Target, a Fic/DOC family protein from Micrococcales: MDEAEGALAFARLVQLSDHEAPSTRDLAELCGIHRHLFQDVYDWAGTPRIVDIRKNTPGAEHFLPWSMIERASAFAFDELRADDHLRGMDRTRFVERLAHHFDAINYIHPFREGNGRAQRVLWGRIAEDAGRRLDWRSIDSTTNVAACRAASERQDFEPLLALFDDVVVDAT

Starting minibinder, 63 residues: MKETIKDYISLLAFVKYLIKLLKKEGSDDADEQRKALKNFYKYLLVRLIRAIKEYIESVANNN

The target site is largely helical, with a nonpolar stretch (Leu64, Pro65, Met68, Ala72, Phe75) and a more polar region (Glu79, His100, Asp103, Tyr107). The binder meets it with two helices. All structures and binding outcomes here are computed predictions, with no measured affinities behind them.

What does Tyr43Arg do in the binder's second helix? It is predicted to be deleterious, so the start remains the running best. Tyr43 hydrogen-bonds to target Asp103 and lies against target Tyr107. Arginine could in principle pair with the aspartate, but this candidate cannot be placed reliably on the target.

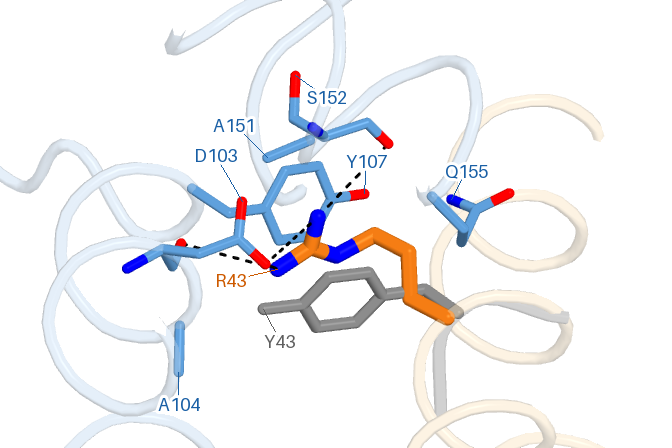
Tyr43Arg near target Asp103 and Tyr107, with the old side chain gray, the new one orange and target residues blue. Here and below, any dashes link polar atoms that lie close in one sampled model; only those that persist from model to model count as bonds in the text.

How does Asp7Ala fare in the first helix? The substitution is predicted to be strongly beneficial and is carried forward. Both side chains touch target Phe75, and binder Arg50 gains a contact with target Phe157. A small nonpolar group probably suits the Phe75 ring better than a carboxylate, which is costly to shield from water.

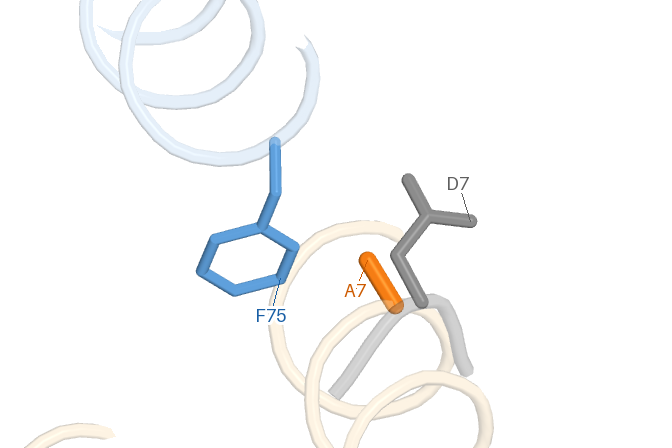
Asp7Ala beside target Phe75.

What follows from Tyr43Phe? The prediction is deleterious. The ring still rests on target Asp103 and Tyr107, but the hydrogen bonds to the Asp103 side chain and the backbone of Asp103 and Ala104 disappear. Since only the hydroxyl is removed, those bonds appear to matter.

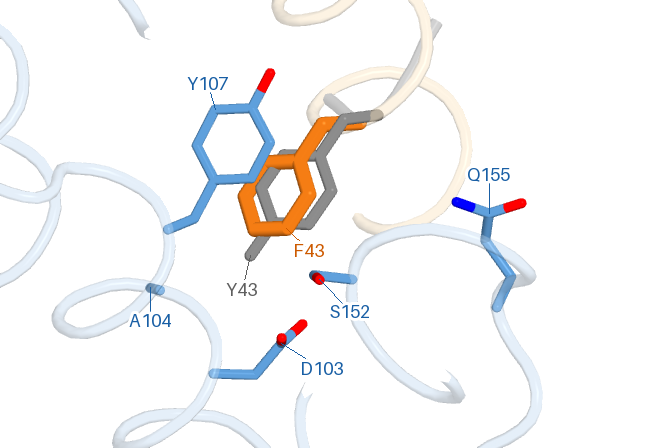
Tyr43Phe with target Asp103, Ala104 and Tyr107.

What about Phe40Val, a helical turn away? It is predicted to be strongly deleterious. Phe40 nestles among target Leu64, Ala72 and Tyr107, and its backbone hydrogen-bonds to Tyr107. The candidate has no dependable modelled arrangement, but valine is plausibly too short to fill that space.

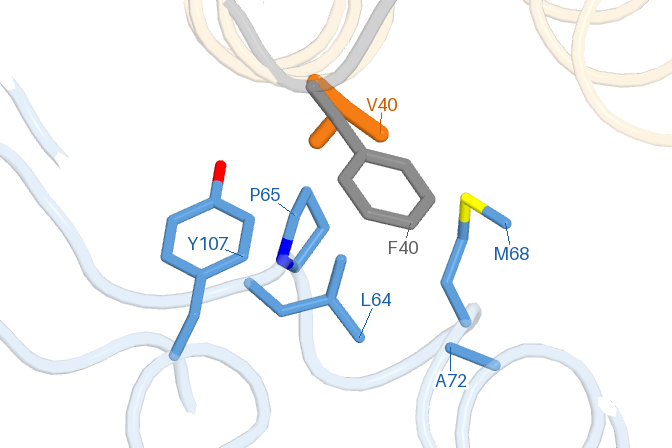
Phe40Val among target Leu64, Ala72 and Tyr107.

How does Arg47Tyr compare with the running best? A strongly deleterious effect is predicted. From the second helix, Arg47 forms salt bridges with target Glu79 and Asp103 and hydrogen-bonds to target His100. Tyrosine's contacts are uncertain, though an uncharged ring seems a poor substitute between acidic residues.

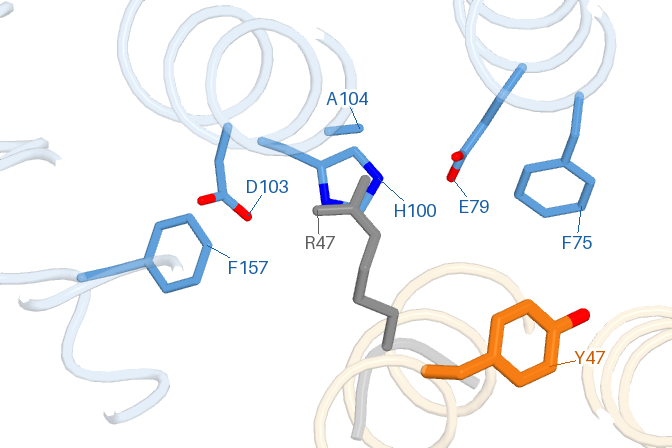
Arg47Tyr with target Glu79, His100 and Asp103.

And Arg47Lys, which keeps the charge? This too is predicted to be strongly deleterious. Lysine retains the salt bridge to target Asp103 but loses the one to Glu79 and the hydrogen bonds to His100. Binder Glu54 also parts from target Arg93. Arginine's broad guanidinium group apparently offers more than charge alone.

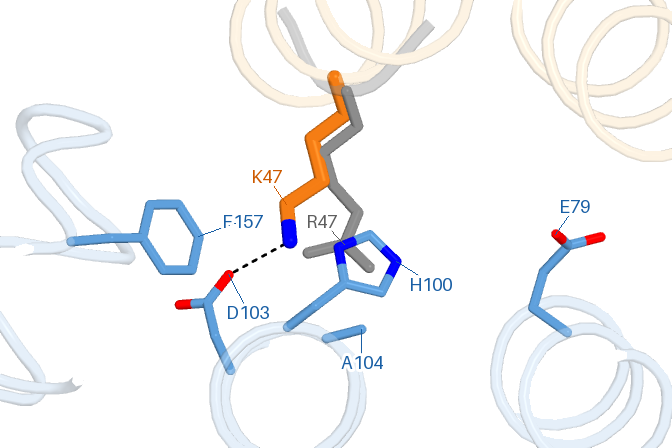
Arg47Lys near target Glu79, His100 and Asp103.

What happens with Phe40Ile? The substitution is predicted to be strongly deleterious, and no trustworthy complex emerges. Isoleucine is hydrophobic and larger than valine, which suggests that target Leu64, Ala72 and Tyr107 prefer the reach and flat shape of a ring.

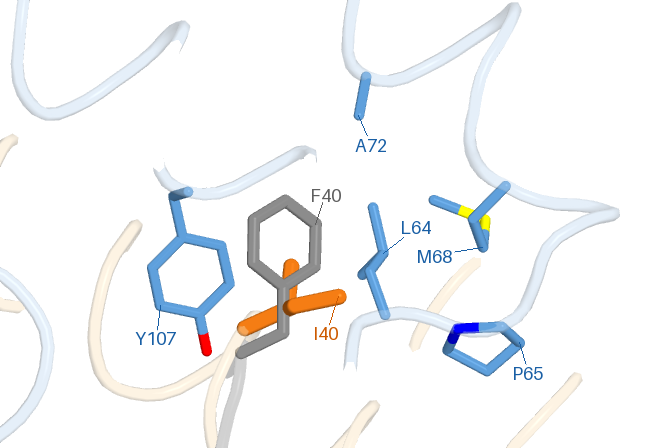
Phe40Ile beside target Leu64, Ala72 and Tyr107.

What happens with Phe40Tyr? It is predicted to be beneficial and joins Ala7 in the running best. Tyrosine keeps the contacts with target Leu64 and Tyr107, including the backbone hydrogen bond, and touches Met68 in place of Ala72. The ring probably preserves the fit, but no new hydrogen bond explains the gain.

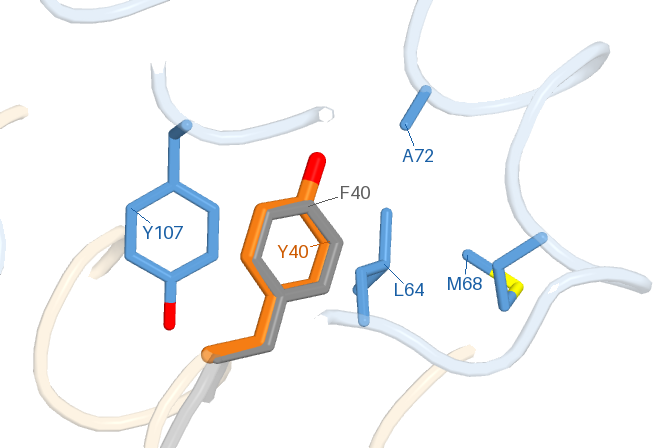
Phe40Tyr among target Leu64, Met68, Ala72 and Tyr107.

How does Thr4Val fare near the binder's amino terminus? The prediction is neutral, and Thr4 stays. Either residue only grazes target Glu79 and Ala82, so exchanging a hydroxyl for a methyl group likely changes little.

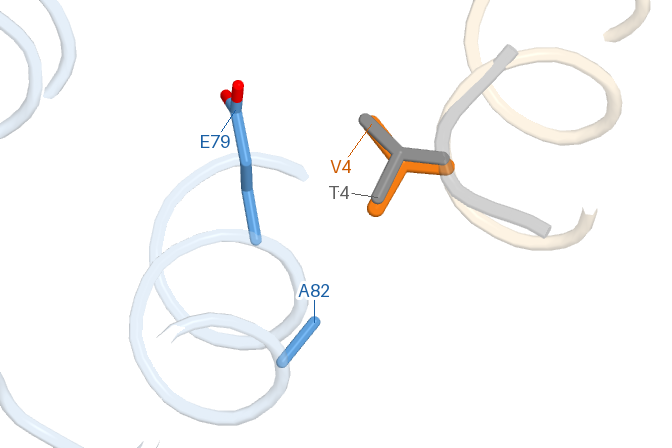
Thr4Val near target Glu79 and Ala82.

What does the pair Tyr43Arg/Arg47Asn do? Together they are predicted to be strongly deleterious. Arg43 makes a salt bridge with target Asp103 and hydrogen bonds with Ser152, while Asn47 merely rests on target His100, without Arg47's polar network. Binder Tyr40 also loses its backbone hydrogen bond. The relocated charge seems not to compensate, though the two effects cannot be separated here.

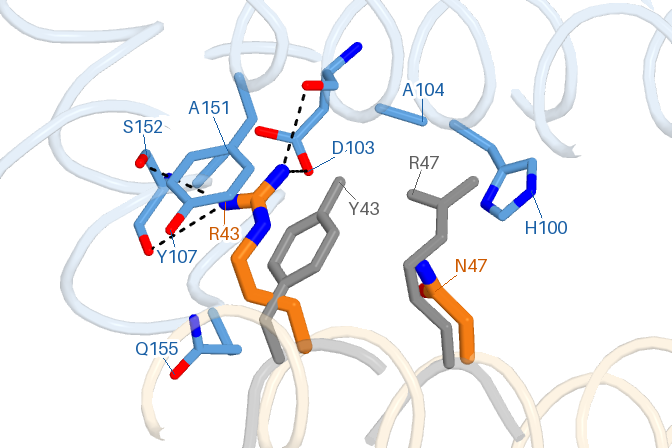
Tyr43Arg/Arg47Asn with target His100, Asp103, Tyr107 and Ser152.

Where does Tyr40His stand? This candidate is predicted to be strongly deleterious, and its position on the target is unresolved. Tyr40 lies against target Leu64, Met68 and Tyr107. Histidine is also aromatic, but may be too small and polar for those neighbours.

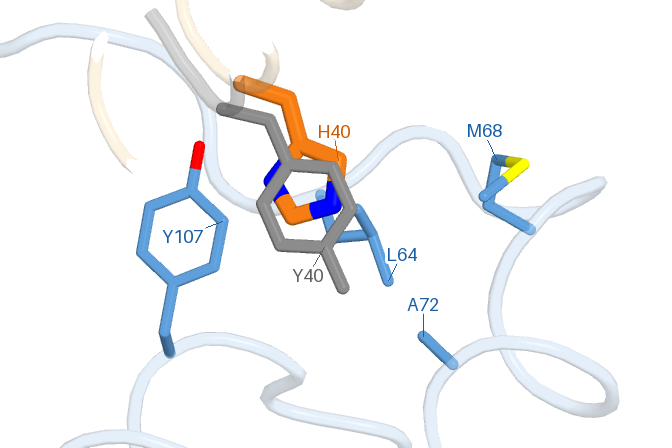
Tyr40His beside target Leu64, Met68 and Tyr107.

What is the effect of Leu37Glu in the second helix? It is predicted to be strongly deleterious. Leu37 sits against target Pro65. Glutamate's contacts cannot be read with confidence, but putting a charge against this nonpolar surface is probably costly.

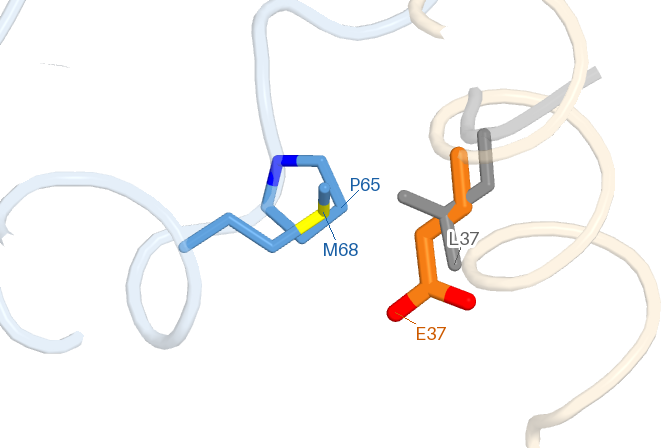
Leu37Glu near target Pro65 and Met68.

How does Tyr43Leu compare? The predicted effect is strongly deleterious. Leucine still touches target Tyr107 and Ser152 but no longer engages Asp103. Binder Arg47 also loses its salt bridge to target Glu79, and binder Tyr40 its backbone hydrogen bond, suggesting that Tyr43 helps seat its neighbours.

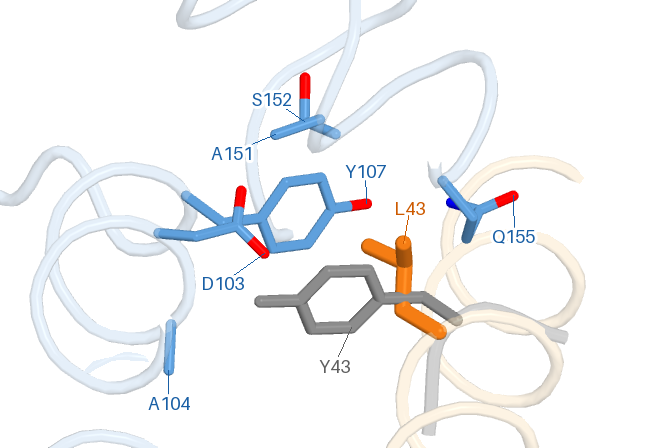
Tyr43Leu with target Asp103, Tyr107 and Ser152.

What comes of Leu37Arg/Tyr43Thr? The combination is predicted to be strongly deleterious and yields no reliable structure for the complex. It puts a charge where leucine meets target Pro65 and shortens the side chain that reaches target Asp103. Either change, or both, could be responsible.

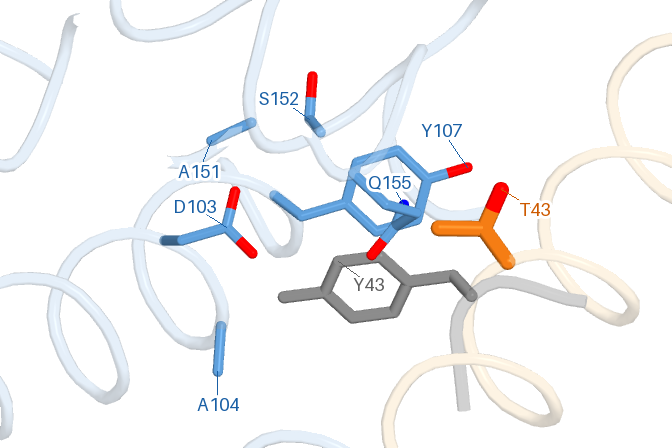
Tyr43Thr, one substitution of the pair, near target Asp103 and Tyr107.

What comes of Leu11Phe/Glu32Ile, one substitution in each helix? The pair is predicted to be beneficial, and both enter the running best. Leu11 touches only target Phe75, whereas Phe11 also reaches Met68, Arg71 and Ala72. Ile32 stays against target His62 but gives up glutamate's hydrogen bond to it. Elsewhere, binder Leu37 and Tyr40 gain nonpolar contacts, while Ala7 leaves target Phe75 and Asn39 loses its hydrogen bond to target Glu61. Broader packing by the ring is a plausible cause, but neither substitution is tested alone.

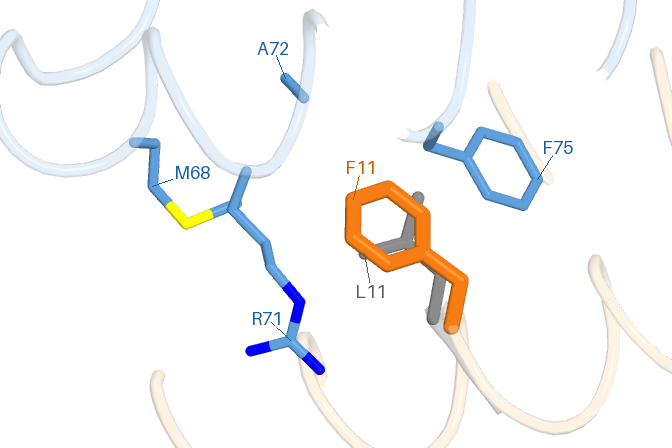
Leu11Phe, one substitution of the pair, among target Met68, Arg71, Ala72 and Phe75.

What does Phe14Tyr do in the first helix? It is predicted to be neutral, so Phe14 remains. Both rings lie against target Met68 and Arg71, and the added hydroxyl finds no hydrogen-bond partner on the target.

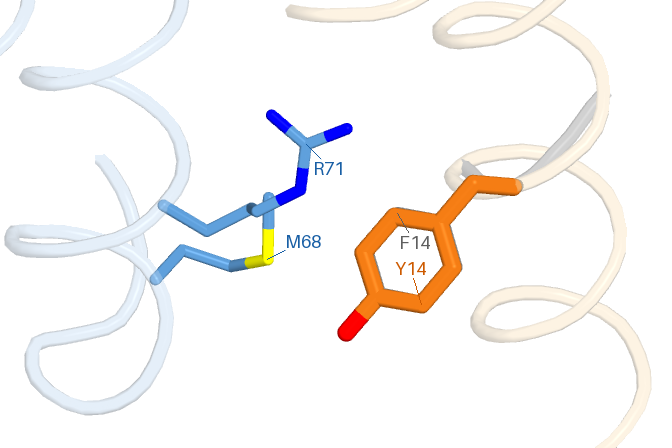
Phe14Tyr beside target Met68 and Arg71.

How does Arg47Val fare? A deleterious effect is predicted. Valine only brushes target His100 and Phe157, the salt bridges at this position vanish, and binder Tyr8 loses its hydrogen bond to target Glu79. The contacts do not explain why the penalty is milder than for lysine, which is judged against an earlier running best.

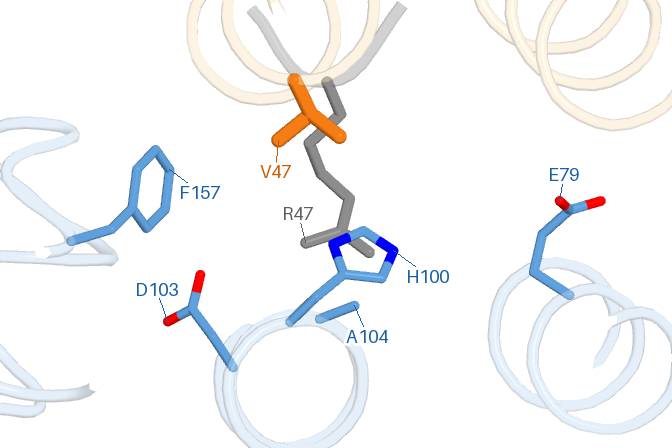
Arg47Val with target Glu79, His100, Asp103 and Phe157.

And Asn39Tyr/Arg47Leu? This candidate is predicted to be strongly deleterious, with no clear placement on the target. Binder Asn39 makes only glancing contact with target Glu61 and Tyr107. Losing Arg47's polar network is a likely cause, although the bulky tyrosine may contribute.

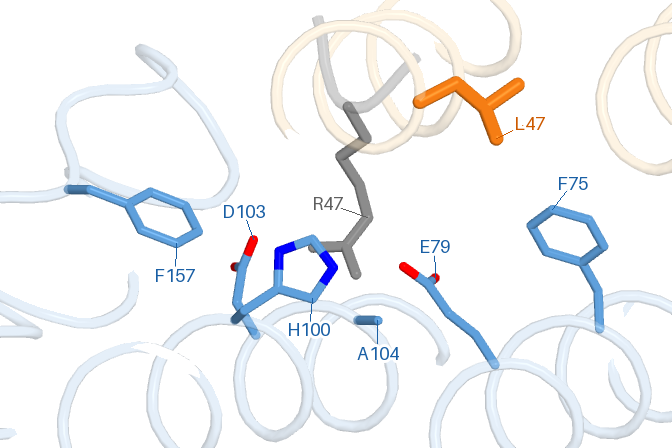
Arg47Leu, one substitution of the pair, near target Glu79, His100 and Asp103.

The best design overall carries Asp7Ala/Leu11Phe/Glu32Ile/Phe40Tyr, a set predicted to be strongly beneficial relative to the start, and its interface is modelled with confidence.

Its sequence: MKETIKAYISFLAFVKYLIKLLKKEGSDDADIQRKALKNYYKYLLVRLIRAIKEYIESVANNN

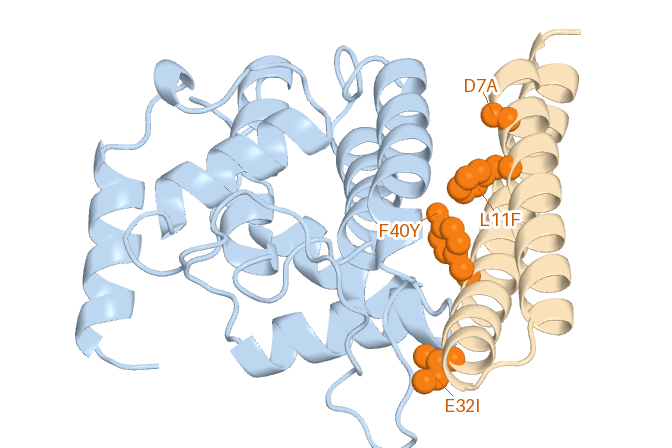
The whole final complex, with the target pale blue, the binder pale orange and side chains that differ from the start as orange spheres.

Against this target, the predictions favor a binder anchored by positions 40, 43 and 47 of its second helix. Position 40 needs a large aromatic ring, preferably tyrosine, against target Leu64 and Tyr107. Position 43 needs tyrosine, with its ring on target Tyr107 and its hydroxyl bonded to Asp103. Position 47 needs arginine to link target Glu79, His100 and Asp103.

Around these, the predictions favor nonpolar side chains: alanine at 7, leucine at 37 and, as a pair, phenylalanine at 11 with isoleucine at 32. Binder positions 4 and 14 tolerate the conservative changes tried. The things to avoid are acidic residues facing target Phe75 or Pro65, smaller side chains at 40, and replacements for Tyr43 or Arg47, even ones as similar as phenylalanine and lysine.